# Editing a minibinder against a peptidase A2 domain-containing protein

The target is a peptidase A2 domain-containing protein from Acidimicrobiales.

Target sequence: MPPTWEYPHEDLGEPVHVDGSPVLRPVVPLIVTAGMPAVLGVIDSGSPISVANADLFALLGIDIDLDQPAYGIPLSVGGGFERTPVFLVDLELRPPAGIDQANARWSLHLGARRRWRLPFAVLLGQRGWFDSFPTRIDATSSTVELPGSAAARK

Starting binder sequence: MDDDDDDRLSEEITVKTSDAAKFRELLLEYIPDIADNDPEDRQLVINIRRNDDGSLHVRVRVR

Computed backbone of the complex, before any changes:
Amino acid sequence: MPPTWEYPHEDLGEPVHVDGSPVLRPVVPLIVTAGMPAVLGVIDSGSPISVANADLFALLGIDIDLDQPAYGIPLSVGGGFERTPVFLVDLELRPPAGIDQANARWSLHLGARRRWRLPFAVLLGQRGWFDSFPTRIDATSSTVELPGSAAARK
Amino acid sequence: MDDDDDDRLSEEITVKTSDAAKFRELLLEYIPDIADNDPEDRQLVINIRRNDDGSLHVRVRVR
């Protein structure tokens, strides 16, 4: 039976209220291109789609100004709407420390968002993450878990 | 005496017009000995931010 892939939540240094304990975020390490360090993806069950820093797409080999997206969607950004091109891309999920399994490679639709200021690179939503990985988020133990068998099937 | 395995490395790379292959090459050249190590073993993380002048700021850290 493959082991569970378990990741700790992380403090991303985001601003909090003046009484602010840090809020730990459920994150996973994503390999965008071979030979480079991982970026962080935040797991967000409240997001219907997955989006990423537009500047990341160059590392995926995509010129967001010239290449044809799979489709475009309007997204709310800071009180206004920004048209967001969506591309079909491959990402790899790096296993947790101590797990001797290959990266889990999978395809997802990923929207390119300009003017990204967040301390992580990818927001992983219902489409793109939860439709690919059974996921348990436990804030009391500050863990994100998925079955190693689900990672292995990729 | 800090028992500090956390290497607060910050790398800044200026790219005005991204060619995907050139951007990737510049990152691999500017994250030198760290990029040559398996990122999984070092648990390196990068974040990318576009500055107002159009350049890219890339920060690399050990988690």

All structures and changes in binding described here come from computation, not measurement.

## Round 1: I46L and N47K

With I46L and N47K, predicted binding is about level with the baseline, the best design so far, which remains the starting sequence. Both positions lie in the binder's second strand. Leu46 keeps isoleucine's packing against target Pro37 and Val39 and its backbone hydrogen bond to target Ala38. Lys47 loses asparagine's hydrogen bond to the target Leu118 backbone and only grazes target Pro119. The binder shifts, and new contacts, including binder Val60 against target Pro37, may compensate.

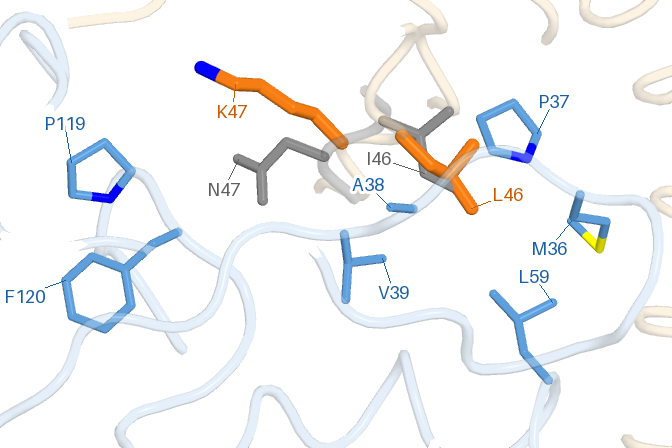
I46L and N47K near target Pro37, Val39 and Pro119, with old side chains in gray, new ones in orange and target residues in blue. The close-ups each come from a single predicted structure, whose polar contacts are dashed; the description keeps to bonds found in a majority of the models.

## Round 2: E40A and I46L

Pairing E40A with I46L makes no clear difference in silico, and neither is kept. Binder Glu40, in a loop, has no stable target contact, and alanine only brushes target Ala97. Leu46 again reproduces the contacts of isoleucine, suggesting that this nonpolar site accepts either isomer.

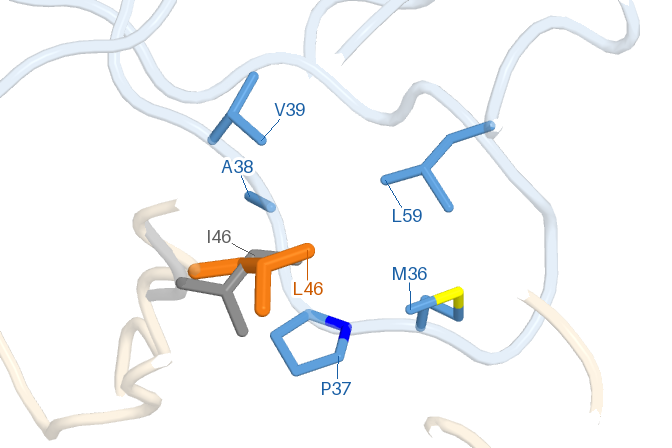
I46L beside target Pro37, Ala38 and Val39.

## Round 3: R24Y and R49D

The R24Y and R49D variant is comparable by the score, so the baseline stands. In the binder's first helix, Tyr24 rests against target Met36, which arginine only skimmed. In the second strand, Asp49 replaces a like-charge approach to target Arg117 with a salt bridge. However, the binder moves and its Leu27 and Leu28 leave target Met36, possibly cancelling the benefit of the charge match.

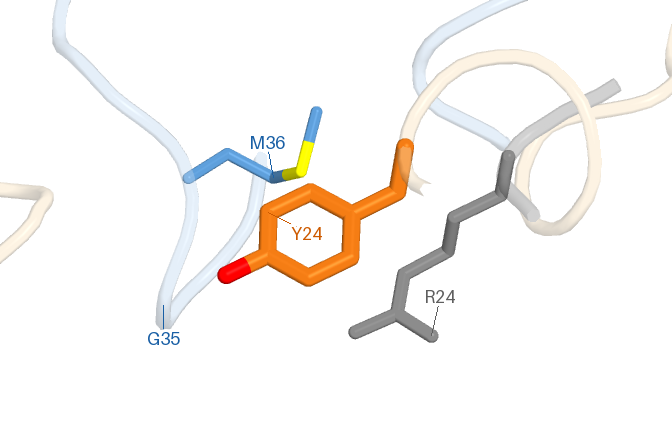
R24Y near target Gly35 and Met36, with the old binder superimposed on the new pose.

## Round 4: R61N and R63N

R61N and R63N leave predicted binding essentially unchanged and are not adopted. Both arginines, near the binder's C-terminus, form salt bridges with target Glu10. The shorter, neutral asparagines lose these, while binder Asn47 gains a hydrogen bond to the target Phe120 backbone. The salt bridges appear dispensable, as is common where water competes for charged groups.

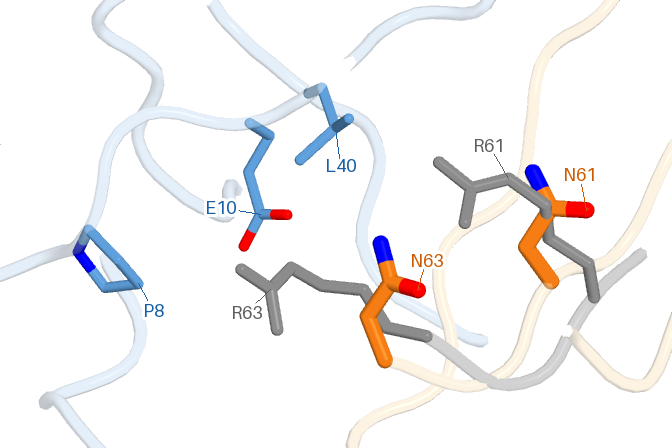
R61N and R63N with target Pro8, Glu10 and Leu40.

## Round 5: L27N and L44I

Together, L27N and L44I are expected to hurt binding greatly, and both are discarded. In the baseline, Leu27 of the first helix contacts target Met36, while Leu44 of the second strand contacts target Pro37 and pairs with the target Ala38 backbone. The variant cannot be placed reliably, so its contacts are unknown. Polar asparagine plausibly suits the methionine poorly, but the isoleucine could also contribute.

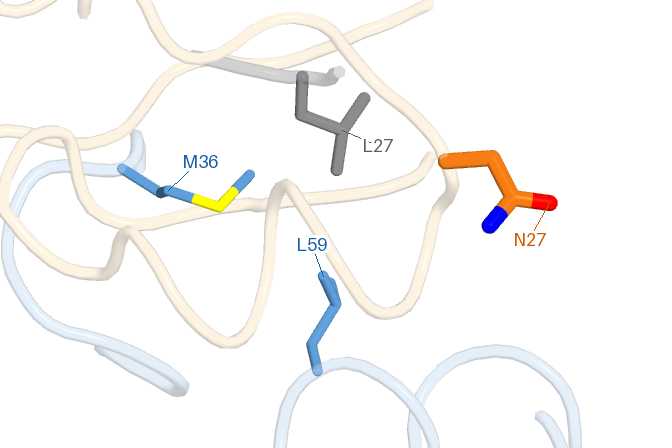
L27N near target Met36 and Leu59, with the variant superimposed on the earlier design's pose.

## Round 6: I31F and E40W

The loop edits I31F and E40W give a similar predicted binder and are not retained. Binder Ile31 lies against target Pro37, whereas phenylalanine finds no lasting contact. Trp40, like the glutamate before it, has no regular partner. Aromatic bulk seems to add little without a surface to cover.

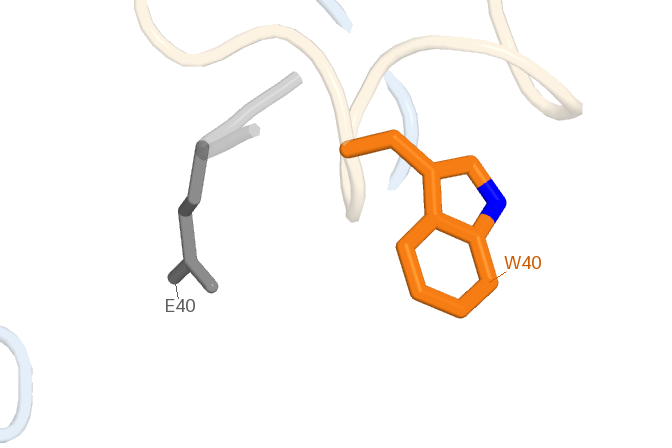
E40W, with the old binder superimposed on the new pose and no target residue near enough to draw.

## Round 7: S18T and F23L

S18T with F23L performs much like the baseline in silico and does not replace it. Binder loop position 18 makes no persistent contact with either side chain. In the first helix, Leu23 meets target Leu59 as phenylalanine did, which suggests that this nonpolar contact does not require a ring.

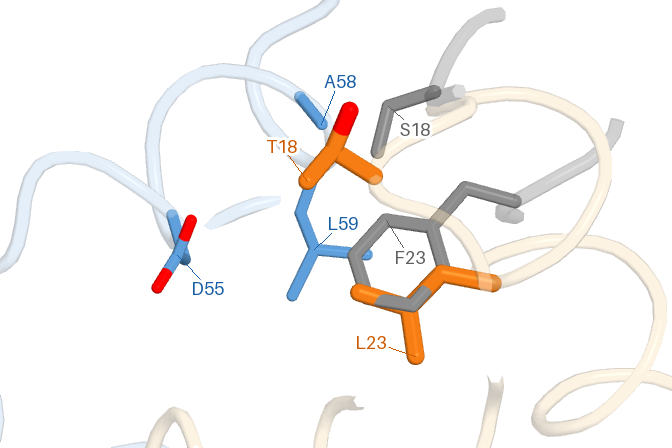
F23L and S18T with target Asp55, Ala58 and Leu59.

## Round 8: R42A and R63L

Predicted binding is stronger with R42A and R63L, and both enter the baseline. Binder loop position 42 has no stable contact before or after. The terminal Leu63 gives up the salt bridge to target Glu10 but still lies against that residue and now also reaches target Leu40. Binder Arg61 gains a hydrogen bond to the target Asp11 backbone. Packing between the leucines is a plausible source of the gain, although R42A may share the credit.

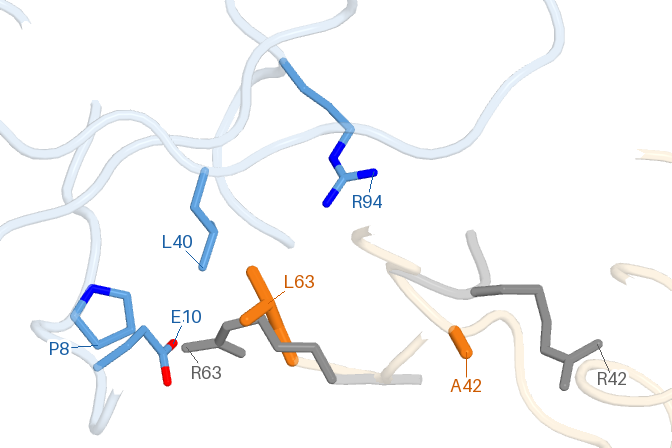
R63L and R42A with target Glu10, Leu40 and Arg94.

## Round 9: L27R and N47V

The L27R and N47V variant is far inferior by the score and is dropped. Arginine puts a charge where binder Leu27 met target Met36. Valine lacks the amide of binder Asn47, which hydrogen-bonded to the target Leu118 backbone and lay against target Pro119 and Phe120. No dependable pose emerges. The parallel with round 5 suggests that position 27 needs a nonpolar side chain, though neither round changes it alone.

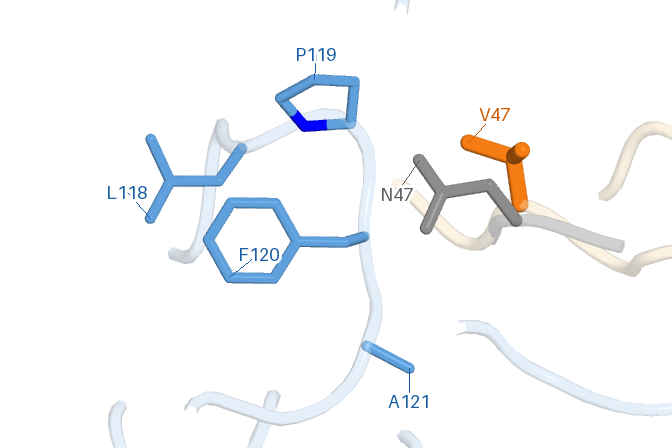
N47V beside target Leu118, Pro119, Phe120 and Ala121.

## Round 10: R24Q and V45L

R24Q and V45L are expected to have little effect, and the baseline is unchanged. Binder Gln24 preserves the contact with target Met36, adds one with target Leu60 and hydrogen-bonds to the target backbone at Leu59 and Leu60. In the second strand, Leu45 covers target Ala38 and Leu40 as valine did. The added hydrogen bonds may only repay the cost of displacing water.

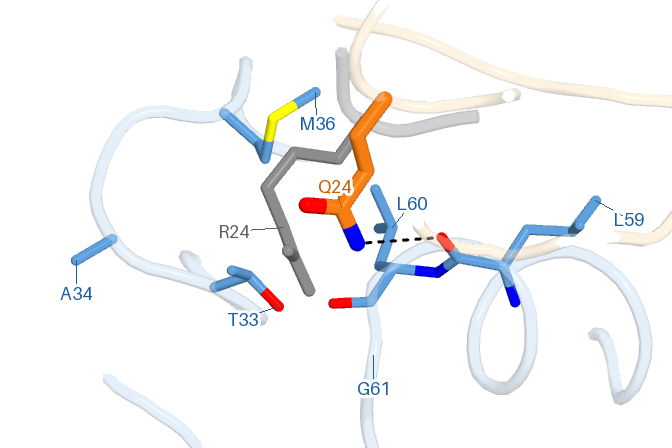
R24Q among target Met36, Leu59 and Leu60.

## Round 11: A20G and I46L

The design carrying A20G and I46L outperforms the baseline in silico and takes its place. In the first helix, Ala20 rested on target Ala58, which glycine hardly reaches. The binder repositions: its Leu46 keeps target Val39, leaves target Pro37 and switches its backbone pairing from target Ala38 to Ala121. The backbones of binder Glu40 and Asp41 gain hydrogen bonds to target Arg94.

Pairs containing I46L were neutral in rounds 1 and 2, so leucine alone is an unlikely explanation. The glycine, or the combination in this newer baseline, may permit a better seating.

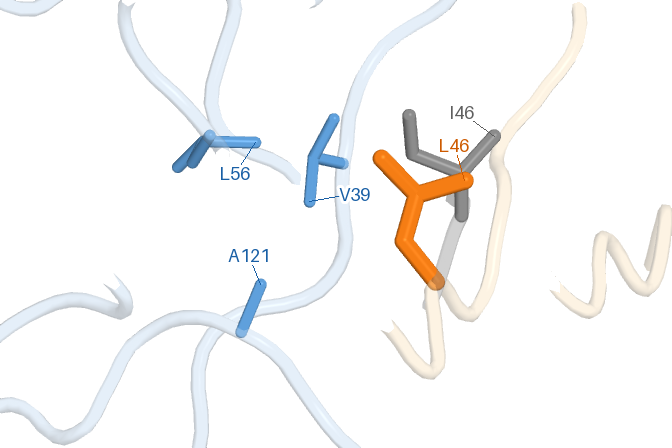
I46L with target Val39, Leu56 and Ala121, the old binder superimposed on the new pose.

## Round 12: P39K and N47E

Predicted binding holds steady with P39K and N47E, which are not carried forward. Binder loop position 39 only skims target Pro37 as either proline or lysine, and Glu47 retains asparagine's contact with target Pro119. Taken with round 1, this suggests that binder position 47 tolerates either charge.

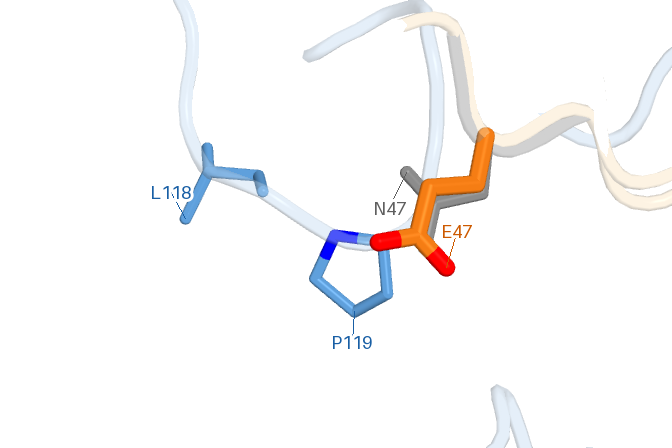
N47E next to target Leu118 and Pro119.

## Round 13: N47I and R50K

N47I and R50K, both in the second strand, produce a poorer predicted binder and are set aside. Ile47 adds target Leu40 to the existing contact with target Pro119, and Lys50 preserves the salt bridge to target Asp55. The binder shifts, however, and its Glu40 and Asp41 lose their backbone hydrogen bonds to target Arg94. That loss may outweigh the new contacts, and either edit could be responsible.

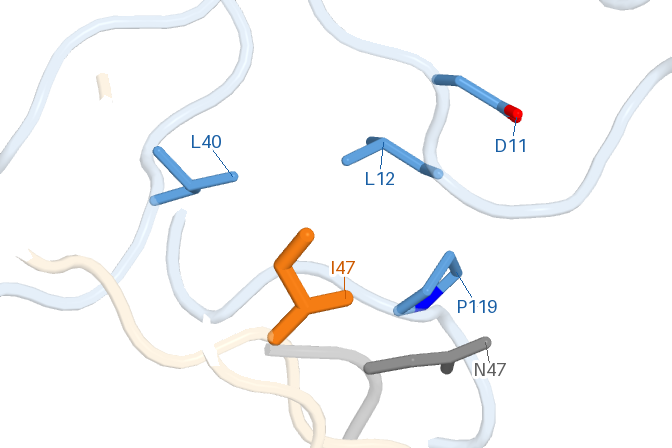
N47I near target Leu12, Leu40 and Pro119, with the old binder overlaid on the new pose.

## Round 14: D19S and L44V

The D19S and L44V variant is superior by the score and becomes the baseline. Binder loop position 19 has no consistent partner in either form. Val44 keeps the contact with target Pro37 and the backbone bonds to target Ala38 and Leu40, and adds packing against target Val39. Binder Leu27 and Ile34 now meet target Pro37, and binder Pro39 meets target Met36. A smaller, strand-favoring valine may let these neighbors close in, though its effect cannot be separated from that of D19S.

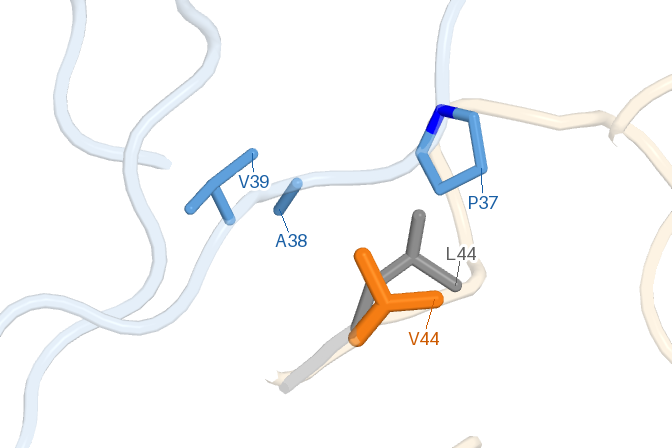
L44V beside target Pro37, Ala38 and Val39.

## Round 15: L28K and P39A

Predicted binding is much weaker with L28K and P39A, so neither is kept. Binder Leu28, in the first helix, and Pro39, in a loop, both lie against target Met36. Lysine scarcely reaches it, alanine has no lasting contact, and the binder moves, losing the hold of its Glu40 on target Ile31 and Gly35. Loss of nonpolar cover around the methionine is a likely cause, to which both edits could contribute.

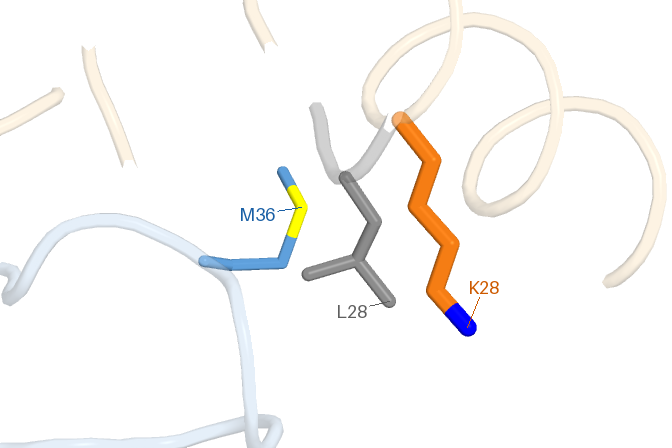
L28K near target Met36, with the old binder overlaid on the new pose.

## Round 16: L28K and Q43I

L28K combined with Q43I underperforms by a wide margin in silico and is rejected. Lys28 fails to maintain leucine's contact with target Met36. In the second strand, Gln43 touched target Ala38 and Leu40 and hydrogen-bonded to target Arg94, whereas isoleucine sits against target Pro37 in an altered pose. Binder Leu27 also leaves the methionine. The repeated loss implicates L28K, although its companion edit again removes contacts of its own.

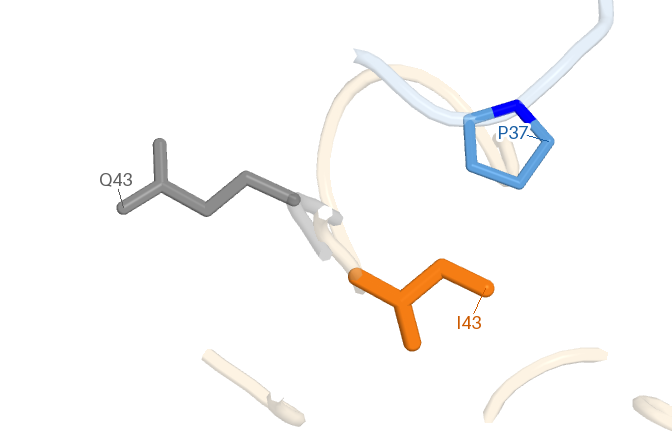
Q43I near target Pro37, with the old binder overlaid on the new pose.

## Round 17: L56R and L63I

L56R and L63I yield a far poorer predicted binder, leaving the baseline in place. In the binder's third strand, Arg56 forms a salt bridge with target Asp55 but loses leucine's contact with target Leu59. Ile63 stays on target Glu10 and loses target Leu40. The pose changes, taking binder Arg24 off target Met36 and Leu60. The new charge pair apparently cannot replace the lost nonpolar packing.

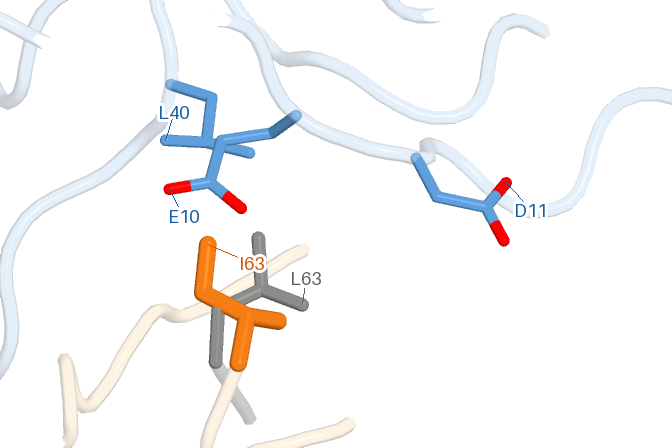
L63I with target Glu10, Asp11 and Leu40.

## Round 18: L28W and L63K

L28W and L63K are expected to hurt binding severely and are not adopted. Binder Trp28 keeps target Met36 and adds target Gly35, while Lys63 trades target Leu40 for a salt bridge to target Glu10. The binder shifts, separating its Arg24 from target Met36 and its Leu27 from target Pro37. The bulky ring may displace the first helix, the lost leucine contact may matter, or both.

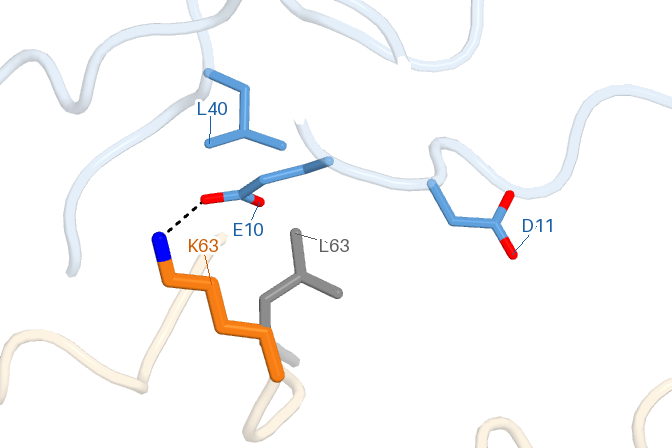
L63K with target Glu10, Asp11 and Leu40.

## The design with D19S, A20G, R42A, L44V, I46L and R63L

The best design overall combines the edits of rounds 8, 11 and 14. It is a far better predicted binder than the starting sequence, and its interface is modelled with confidence.

Final binder sequence: MDDDDDDRLSEEITVKTSSGAKFRELLLEYIPDIADNDPEDAQVVLNIRRNDDGSLHVRVRVL

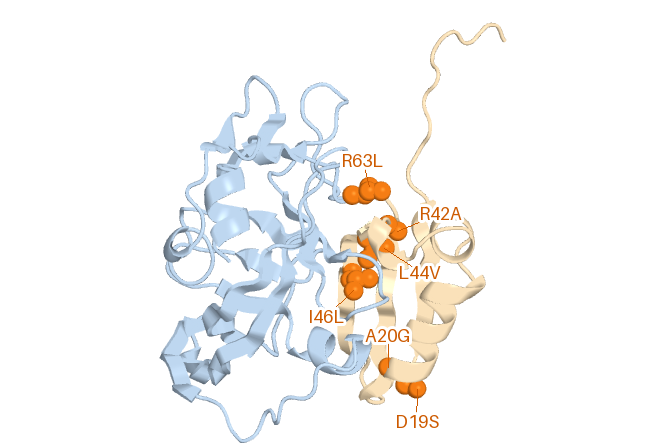
The whole final complex, with the target in pale blue, the binder in pale orange and side chains that differ from the start as orange spheres.

## What the predictions favor

The predictions favor a binder strand that pairs with the target backbone, through Val44 to target Ala38 and Leu40 and through Leu46 to target Ala121, with both aliphatic side chains on target Val39. Just before these, the backbone of binder positions 40 to 42 and the polar Gln43 hydrogen-bond to target Arg94.

Around this strand, nonpolar packing is preferred. Binder Leu27, Leu28, Ile34 and Pro39 cover the target's Met36 and Pro37 patch. Binder Phe23, Ile48, Leu56 and Val58 gather around target Leu59, with leucine apparently acceptable at position 23. At binder position 63, only leucine among the residues tried packs against target Leu40.

Binder position 47 appears to accept polar or charged side chains, and Arg50 supplies a salt bridge to target Asp55, but no variant with an added salt bridge at an edited site improves predicted binding. Because edits come in pairs, preferences at single positions remain inferences. With that limit, the predictions argue against polar or charged residues at 27, lysine or tryptophan at 28, and exchanging leucine packing at 56 or 63 for a charge pair.